# Side-chain replacements in a minibinder for a clostridial ECF sigma factor

The target is an ECF-subfamily RNA polymerase sigma-24 subunit from Clostridia: MKLLTAIKRSKNKDSNAFQVLFELFYSDVYKTSYFITQDFSLAEDATQEAFCKAFQKLDTLREFNKFGSWIKTIAARCAIDIMRKRQHFTVVEDFAQFSQDNYVNSLPQLLPENELEKNELKSCIKRAIYDLNPIYRQVIVMKYFLNLTSQEIADALDLPVGTVKSRLFRALNQLKISLQDENNSLGKEESLQ

The starting design is a 63-residue minibinder: MTKAERRRLLRLIISTMQIFADNEKNGGDDGEPEIVRAARLLHLALAFVYSPKADEEFLKAVQ

Folding the sequences together gives this model.
Amino acid sequence: MKLLTAIKRSKNKDSNAFQVLFELFYSDVYKTSYFITQDFSLAEDATQEAFCKAFQKLDTLREFNKFGSWIKTIAARCAIDIMRKRQHFTVVEDFAQFSQDNYVNSLPQLLPENELEKNELKSCIKRAIYDLNPIYRQVIVMKYFLNLTSQEIADALDLPVGTVKSRLFRALNQLKISLQDENNSLGKEESLQ
Amino acid sequence: MTKAERRRLLRLIISTMQIFADNEKNGGDDGEPEIVRAARLLHLALAFVYSPKADEEFLKAVQ
């Protein structure tokens, strides 16, 4: 079934057609959710919620070629809502430090050296992202992974655009600092290379 | 990838984040060619972390 046909039938509440959309976009929606939550269980919950909301709100989608970015935007919002609901955090800036690491997705001791260095680069970036406040991860994902403008982010999150821009600025600076610290440590250890 | 190449890529990502932070602070134009290229690099770096299919695209983009 073609994407446009699946969207049209899903707007008419054809659940078999929506199952096609679920299968096509599940991986991308899950990645978006995981990027923000940094937790497999929370990412799964946010993904399910995003598809439920997408099915309920599909009538509001005007441009069918935007379905992928639209549902990932819903997932980005759901990810924060699920984290707030389940973890009941009181200060958004402290939230990221609760998540224990599902981040380390490899055990490098069995990998070739080229794979070890590639996995180490990924690990440095993942640690920097993990240390961000979840609301900073959210806007980073929406701006740079989903390619939304600051105004589109503001509209999607019901925030002033100034708040979105301030979060982006602080998130980028925090990522920079975290990666500088990682790179300086590695540079001292590996200067002979 | 060598250790030296890993360090170079981290420095490139860091400088890209500085470019974006300055652009956001100063109210700069996201459409400027330098900012567009930096945005693509950051997108590919994020995809590199979470998508094996993006490994080759990212590594090509940073050469």
């Amino acid at each position: 079934m073609k994407l446009l046909t699946a969207i049209k039938r899903s707007k008419n509440k054809d659940s078999n057609a929506f199952q096609v959309l679920f299968e096509l976009f599940y991986s991308d929606v899950y990645k978006t959710s995981y990027f923000i939550t940094q937790d497999f269980s929370l990412a799964e919950d946010a993904t399910q919620e995003a598809f439920c909301k997408a099915f309920q709100k599909l009538d509001t989608l005007r441009e069918f070629n935007k379905f992928g970015s639209w549902i990932k935007t819903i997932a980005a919002r759901c990810a924060i809502d699920i984290m707030r609901k389940r973890q009941h955090f009181t200060v958004v800036e402290d939230f990221a430090q609760f998540s224990q690491d599902n981040y380390v997705n490899s055990l490098p001791q069995l990998l070739p050296e080229n794979e070890l260095e590639k996995n180490e680069l990924k690990s440095c970036i993942k640690r920097a992202i993990y240390d961000l406040n979840p609301i900073y991860r959210q806007v980073i994902v929406m701006k740079y992974f989903l390619n939304l403008t600051s105004q589109e982010i503001a509209d999607a999150l019901d925030l002033p655009v100034g708040t979105v821009k301030s979060r982006l600025f602080r998130a980028l600076n925090q990522l920079k600092i975290s990666l500088q610290d990682e790179n300086n440590s590695l540079g001292k250890e590996e200067s002979l290379q | 990838m060598t250790k030296a190449e890993r360090r170079r890529l981290l420095r490139l990502i860091i400088s890209t984040m500085q470019i974006f932070a300055d652009n956001e602070k100063n109210g700069g134009d996201d459409g400027e060619p330098e900012i567009v290229r930096a945005a693509r690099l950051l997108h590919l770096a994020l995809a590199f972390v979470y998508s094996p299919k993006a490994d080759e695209e990212f590594l090509k983009a940073v050469q």

The site is mostly helical. The binder's first helix lies along target residues Glu120 to Ile125 and Leu168 to Glu190, while its second reaches Tyr34, Phe35, Tyr144 and Phe145.

Each step compares one replacement with the baseline, the best design so far. All structures and outcomes here are computed predictions about the interface, not measurements.

## Step 1: Leu46→Trp

Leu46, in the binder's second helix, rests against target Phe35, Tyr144 and Phe145. Tryptophan comes out level in the prediction, so leucine stays.

The larger ring reaches target Ile129, Arg137 and Ile140 but leaves Tyr144, and binder His43 loses its hydrogen bonds to the target backbone. The gains and losses may cancel.

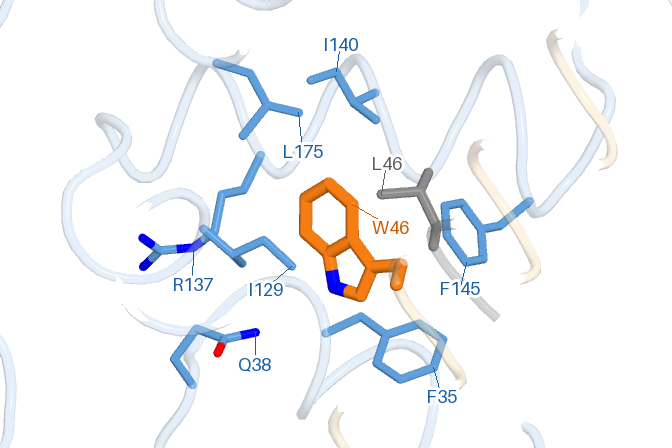
Leu46→Trp, with the old side chain gray, the new one orange, and target residues including Phe35, Ile140 and Phe145 blue. In every panel, a dashed line is a polar contact in that particular model; the description keeps to bonds found in a majority of the models.

## Step 2: Met17→Ile

In the binder's first helix, Met17 touches target Leu172, Leu175, Lys176 and Leu179. Isoleucine is predicted to strengthen binding and joins the baseline.

It keeps all these neighbors except Leu179 and adds none. A shorter, branched side chain may give up less freedom than flexible methionine when it settles into this largely nonpolar patch.

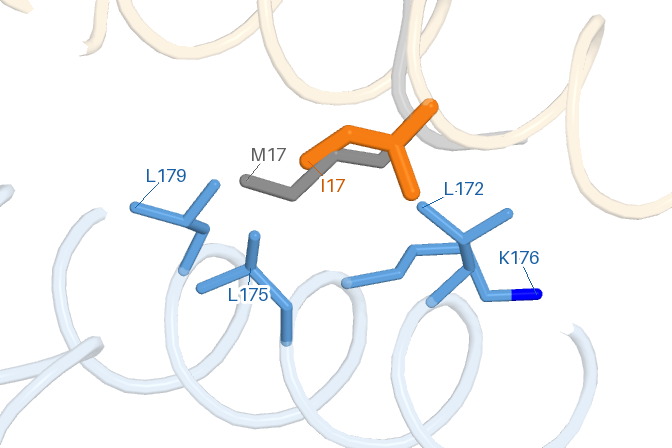
Met17→Ile beside target Leu172, Leu175, Lys176 and Leu179.

## Step 3: Leu46→Lys

This replacement puts a charge where binder Leu46 meets target Phe35, Tyr144 and Phe145. It is computed to be unfavorable and is dropped.

Lysine still touches Phe145 and hydrogen-bonds to the Tyr144 backbone, but loses Phe35. Binder His43 gives up its hydrogen bonds, and binder Ile17 parts from target Leu175. The likely cost is shielding a charge from water among aromatic rings.

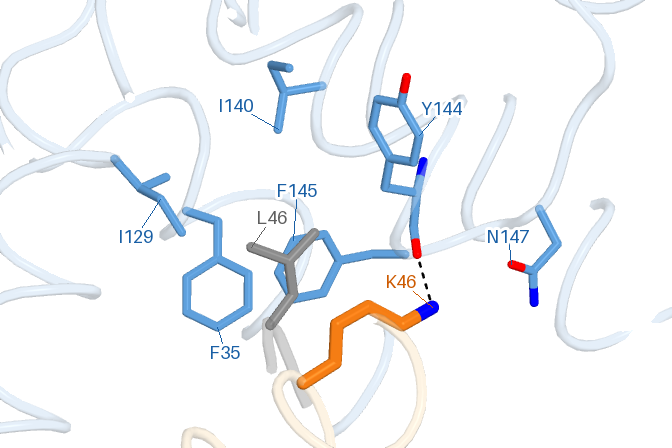
Leu46→Lys among target residues including Phe35, Tyr144 and Phe145.

## Step 4: Leu9→Ile

Leu9, early in the binder's first helix, leans on target Leu121. Its isomer comes out far ahead in the prediction and is carried forward.

Ile9 touches the same residue, while binder Leu46 picks up target Ile129. Branching nearer the backbone may seat the helices more snugly, though the contacts alone do not explain so large an effect.

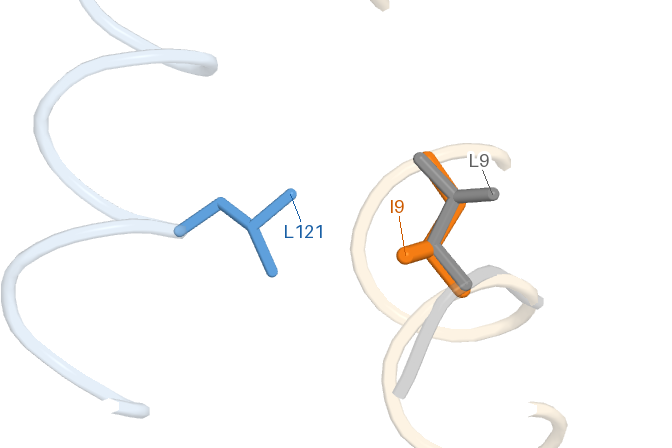
Leu9→Ile next to target Leu121.

## Step 5: Phe20→Leu

Farther along that helix, binder Phe20 contacts target Tyr144 and Leu172. The change to leucine is expected to enhance affinity, and it enters the baseline.

Both contacts survive. Binder Ala21, Glu24 and Ala39 now reach target Leu172, Phe169 and Tyr144, respectively, although binder Asp55 leaves target Lys118. Removing the bulky ring probably lets the surrounding surfaces draw closer.

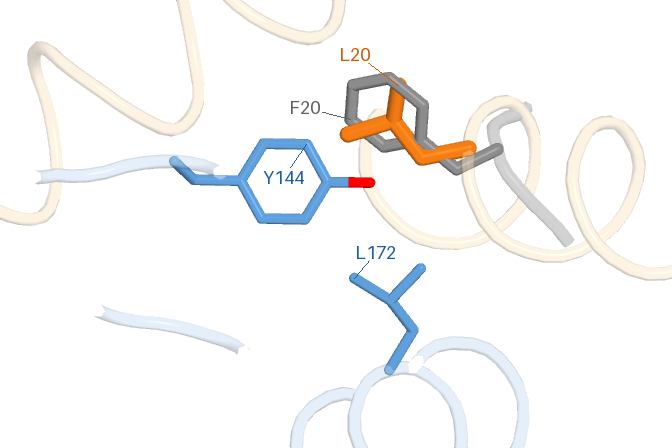
Phe20→Leu with target Tyr144 and Leu172.

## Step 6: Ile14→Arg

Ile14 of the binder's first helix lies against target Lys176, Leu179 and Gln180. Predicted binding hardly changes with arginine, and the baseline stands.

Arginine keeps those neighbors, perhaps using its hydrocarbon stem in place of isoleucine. Elsewhere, binder Arg6 forms a salt bridge with target Glu120, while binder Leu10 loses target Asn183.

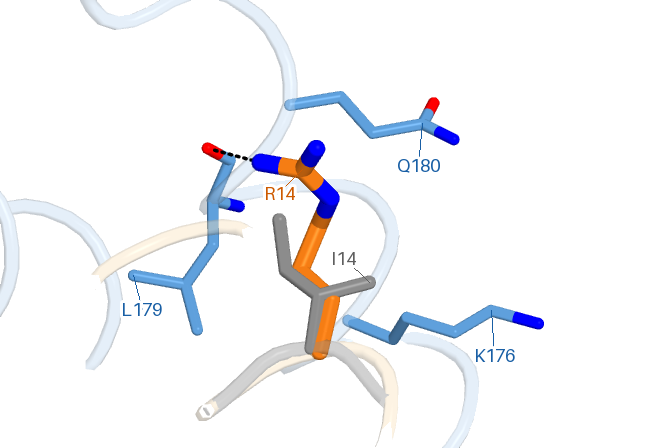
Ile14→Arg alongside target Lys176, Leu179 and Gln180.

## Step 7: Phe48→Tyr

Binder Phe48, in the second helix, nestles against target Leu121, Lys122 and Ile125, and its backbone hydrogen-bonds to Lys122. Tyrosine is computed to be neutral and is not kept.

All those interactions persist, and binder Arg6 gains a hydrogen bond to the backbone of target Asn119. The shared ring appears to do the work, with little help from the hydroxyl.

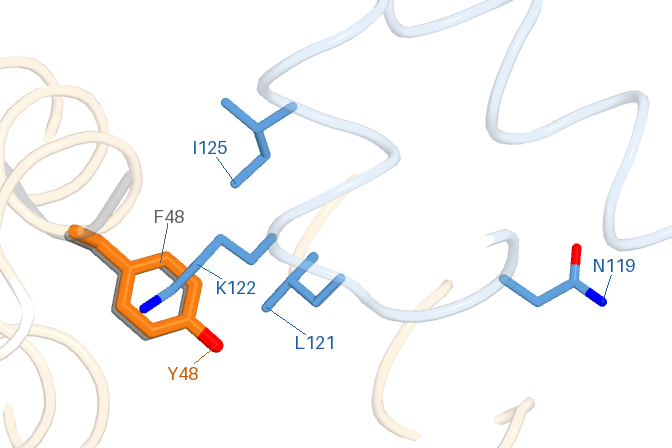
Phe48→Tyr near target Asn119, Leu121, Lys122 and Ile125.

## Step 8: Leu20→Ile

The binder's Leu20 sits against target Tyr144 and Leu172. Isoleucine comes out neither ahead nor behind in the prediction, so leucine remains.

Its partners are the same, while binder Leu46 gains target Ile140 and binder Glu24 loses target Leu168. Modest size seems to matter more here than where the side chain branches.

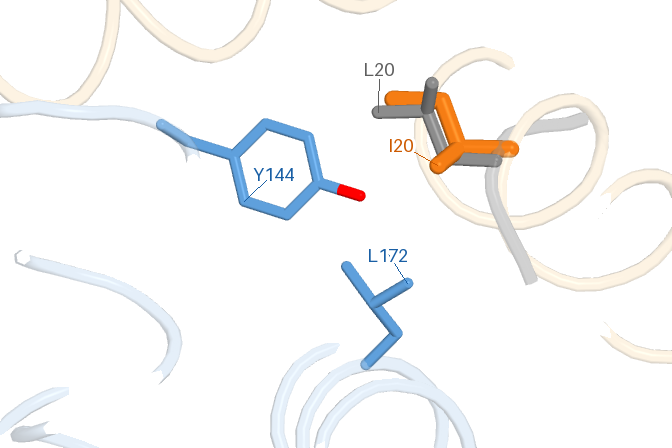
Leu20→Ile beside target Tyr144 and Leu172.

## Step 9: Glu24→Arg

Late in the binder's first helix, Glu24 touches target Leu168 and Phe169. Reversing its charge leaves expected affinity about the same, and glutamate stays.

Arginine holds both contacts, adds target Leu172 and hydrogen-bonds to target Ser150. It also approaches the target's positive Lys143, and repulsion may offset those gains.

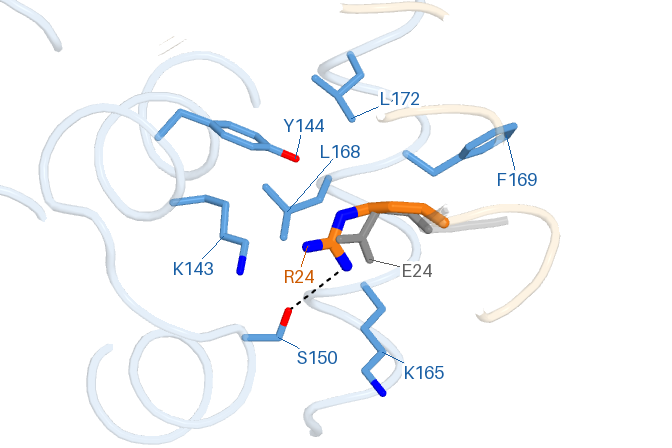
Glu24→Arg amid target residues including Lys143, Ser150, Leu168 and Phe169.

## Step 10: Arg7→Gln

Binder Arg7, in the first helix, hydrogen-bonds to the backbone of target Asn183 and touches target Leu186. Glutamine is predicted neither to stabilize nor to destabilize the complex, and is set aside.

It contacts both residues without the hydrogen bond, and binder Leu46 loses target Ile129. Apparently neither lost interaction is decisive.

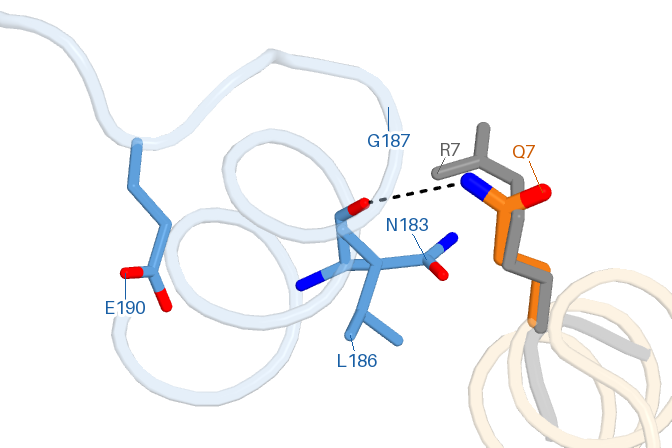
Arg7→Gln with target Asn183, Leu186, Gly187 and Glu190.

## Step 11: Arg11→Tyr

One helical turn along, binder Arg11 only grazes target Asn183. Tyrosine roughly ties with it in the prediction, leaving the baseline unchanged.

The ring settles against Asn183, and binder Arg6 forms a salt bridge with target Glu120. Covering a polar residue at the rim probably earns little.

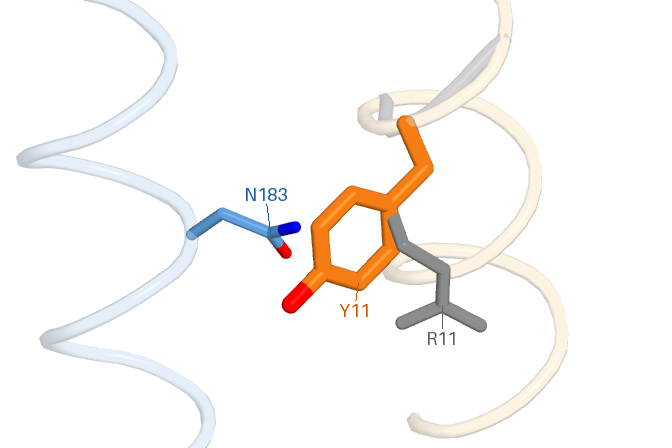
Arg11→Tyr next to target Asn183.

## Step 12: His43→Gln

From the binder's second helix, His43 hydrogen-bonds to the backbone of target Tyr144 and Phe145 and rests on the latter. The computed effect of glutamine is negligible, so histidine is retained.

Glutamine trades these interactions for packing against Tyr144. Binder Leu20 loses target Leu172, while binder Arg6 pairs with target Glu120. The histidine's hydrogen bonds may bring little net benefit, since water can also satisfy an exposed backbone.

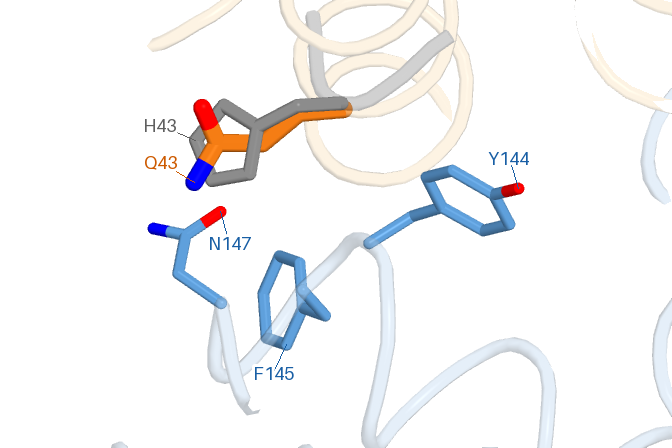
His43→Gln near target Tyr144, Phe145 and Asn147.

## Step 13: Leu46→Phe

In the current baseline, binder Leu46 contacts target Phe35, Ile129, Tyr144 and Phe145. With phenylalanine, binding is predicted to be about as strong, and leucine keeps its place.

The ring preserves these contacts and extends to target Ile140 and Leu175. As with tryptophan, the pocket seems to accept extra nonpolar bulk without rewarding it.

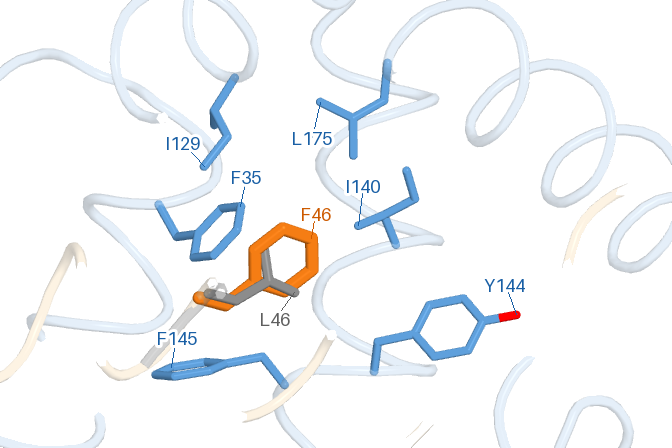
Leu46→Phe among target Phe35, Ile129, Ile140, Tyr144, Phe145 and Leu175.

## Step 14: Met1→Val

Met1, just before the binder's first helix, touches target Leu121. Valine makes no appreciable difference to expected affinity and is not adopted.

The shorter side chain has no lasting contact with the target. Binder Ile9, Leu10 and Phe48 already cover Leu121, which may make the terminal contact redundant.

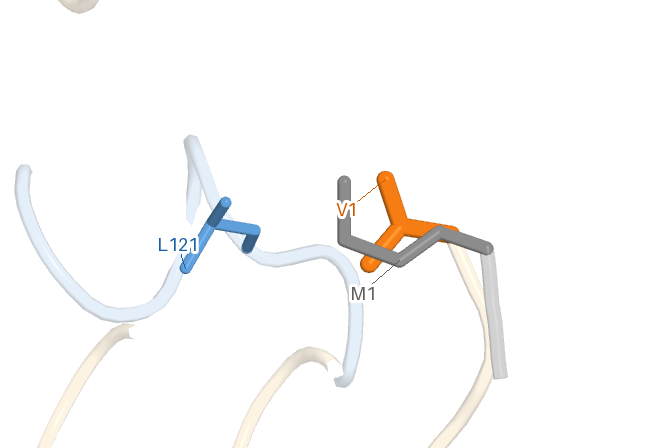
Met1→Val with target Leu121.

## Step 15: Asp55→Leu

Asp55, in the binder's third helix, forms a salt bridge with target Lys122. The prediction puts leucine on a par with aspartate, which stays.

Leucine lies against target Leu121 instead. Binder Phe48 loses its backbone hydrogen bond, and binder Ile13 and Leu46 part from target Ile125 and Tyr144, respectively. The new nonpolar contact may compensate for these losses.

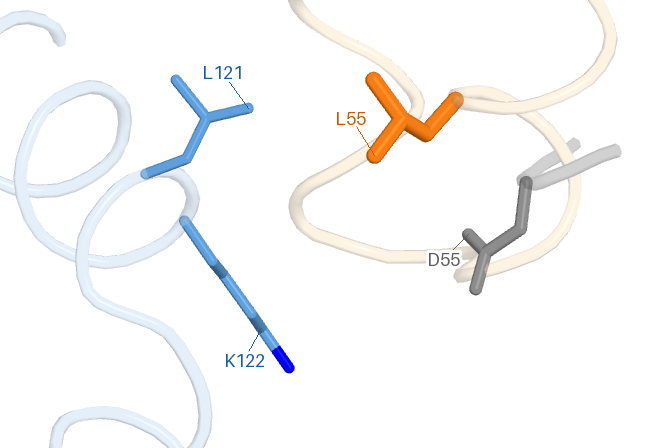
Asp55→Leu beside target Leu121 and Lys122.

## The resulting design

The best design carries Leu9→Ile + Met17→Ile + Phe20→Leu and comes out far ahead of the start in the prediction, with a confidently modelled interface.

Its sequence is: MTKAERRRILRLIISTIQILADNEKNGGDDGEPEIVRAARLLHLALAFVYSPKADEEFLKAVQ

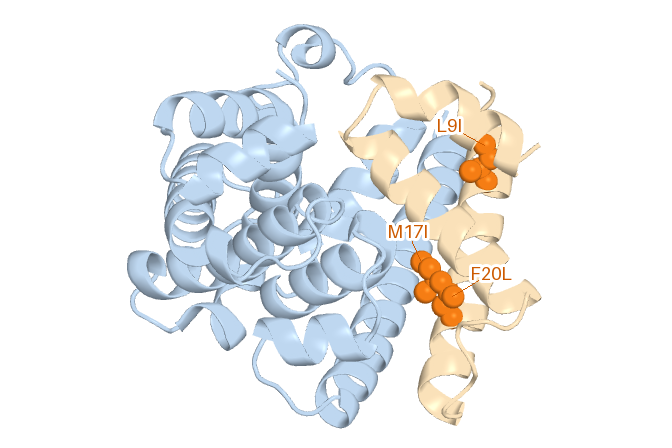
The whole final complex, with the target pale blue, the binder pale orange and side chains that differ from the start as orange spheres.

## What this target wants from a binder

The predictions favor compact, branched nonpolar side chains along the binder's first helix. That means isoleucine at position 9 against target Leu121, isoleucine at 17 against target Leu172 and Leu175, and leucine or isoleucine at 20 against target Tyr144 and Leu172. Binder Leu10, Ile13, Val49 and Tyr50 extend the modelled interface, but no alternatives are tested there.

On the binder's second helix, position 46 suits a hydrophobic residue facing target Phe35 and Phe145, and leucine is enough. Position 48 accepts phenylalanine or tyrosine. Binder positions 1, 7, 11, 14, 24, 43 and 55 each tolerate the replacement tried, even when a hydrogen bond or salt bridge disappears.

The predictions argue against lysine at 46, a bulky phenylalanine at 20, a flexible methionine at 17 and leucine at 9. Extra contacts alone often bring no computed gain, and side-chain shape appears to count for more than reach.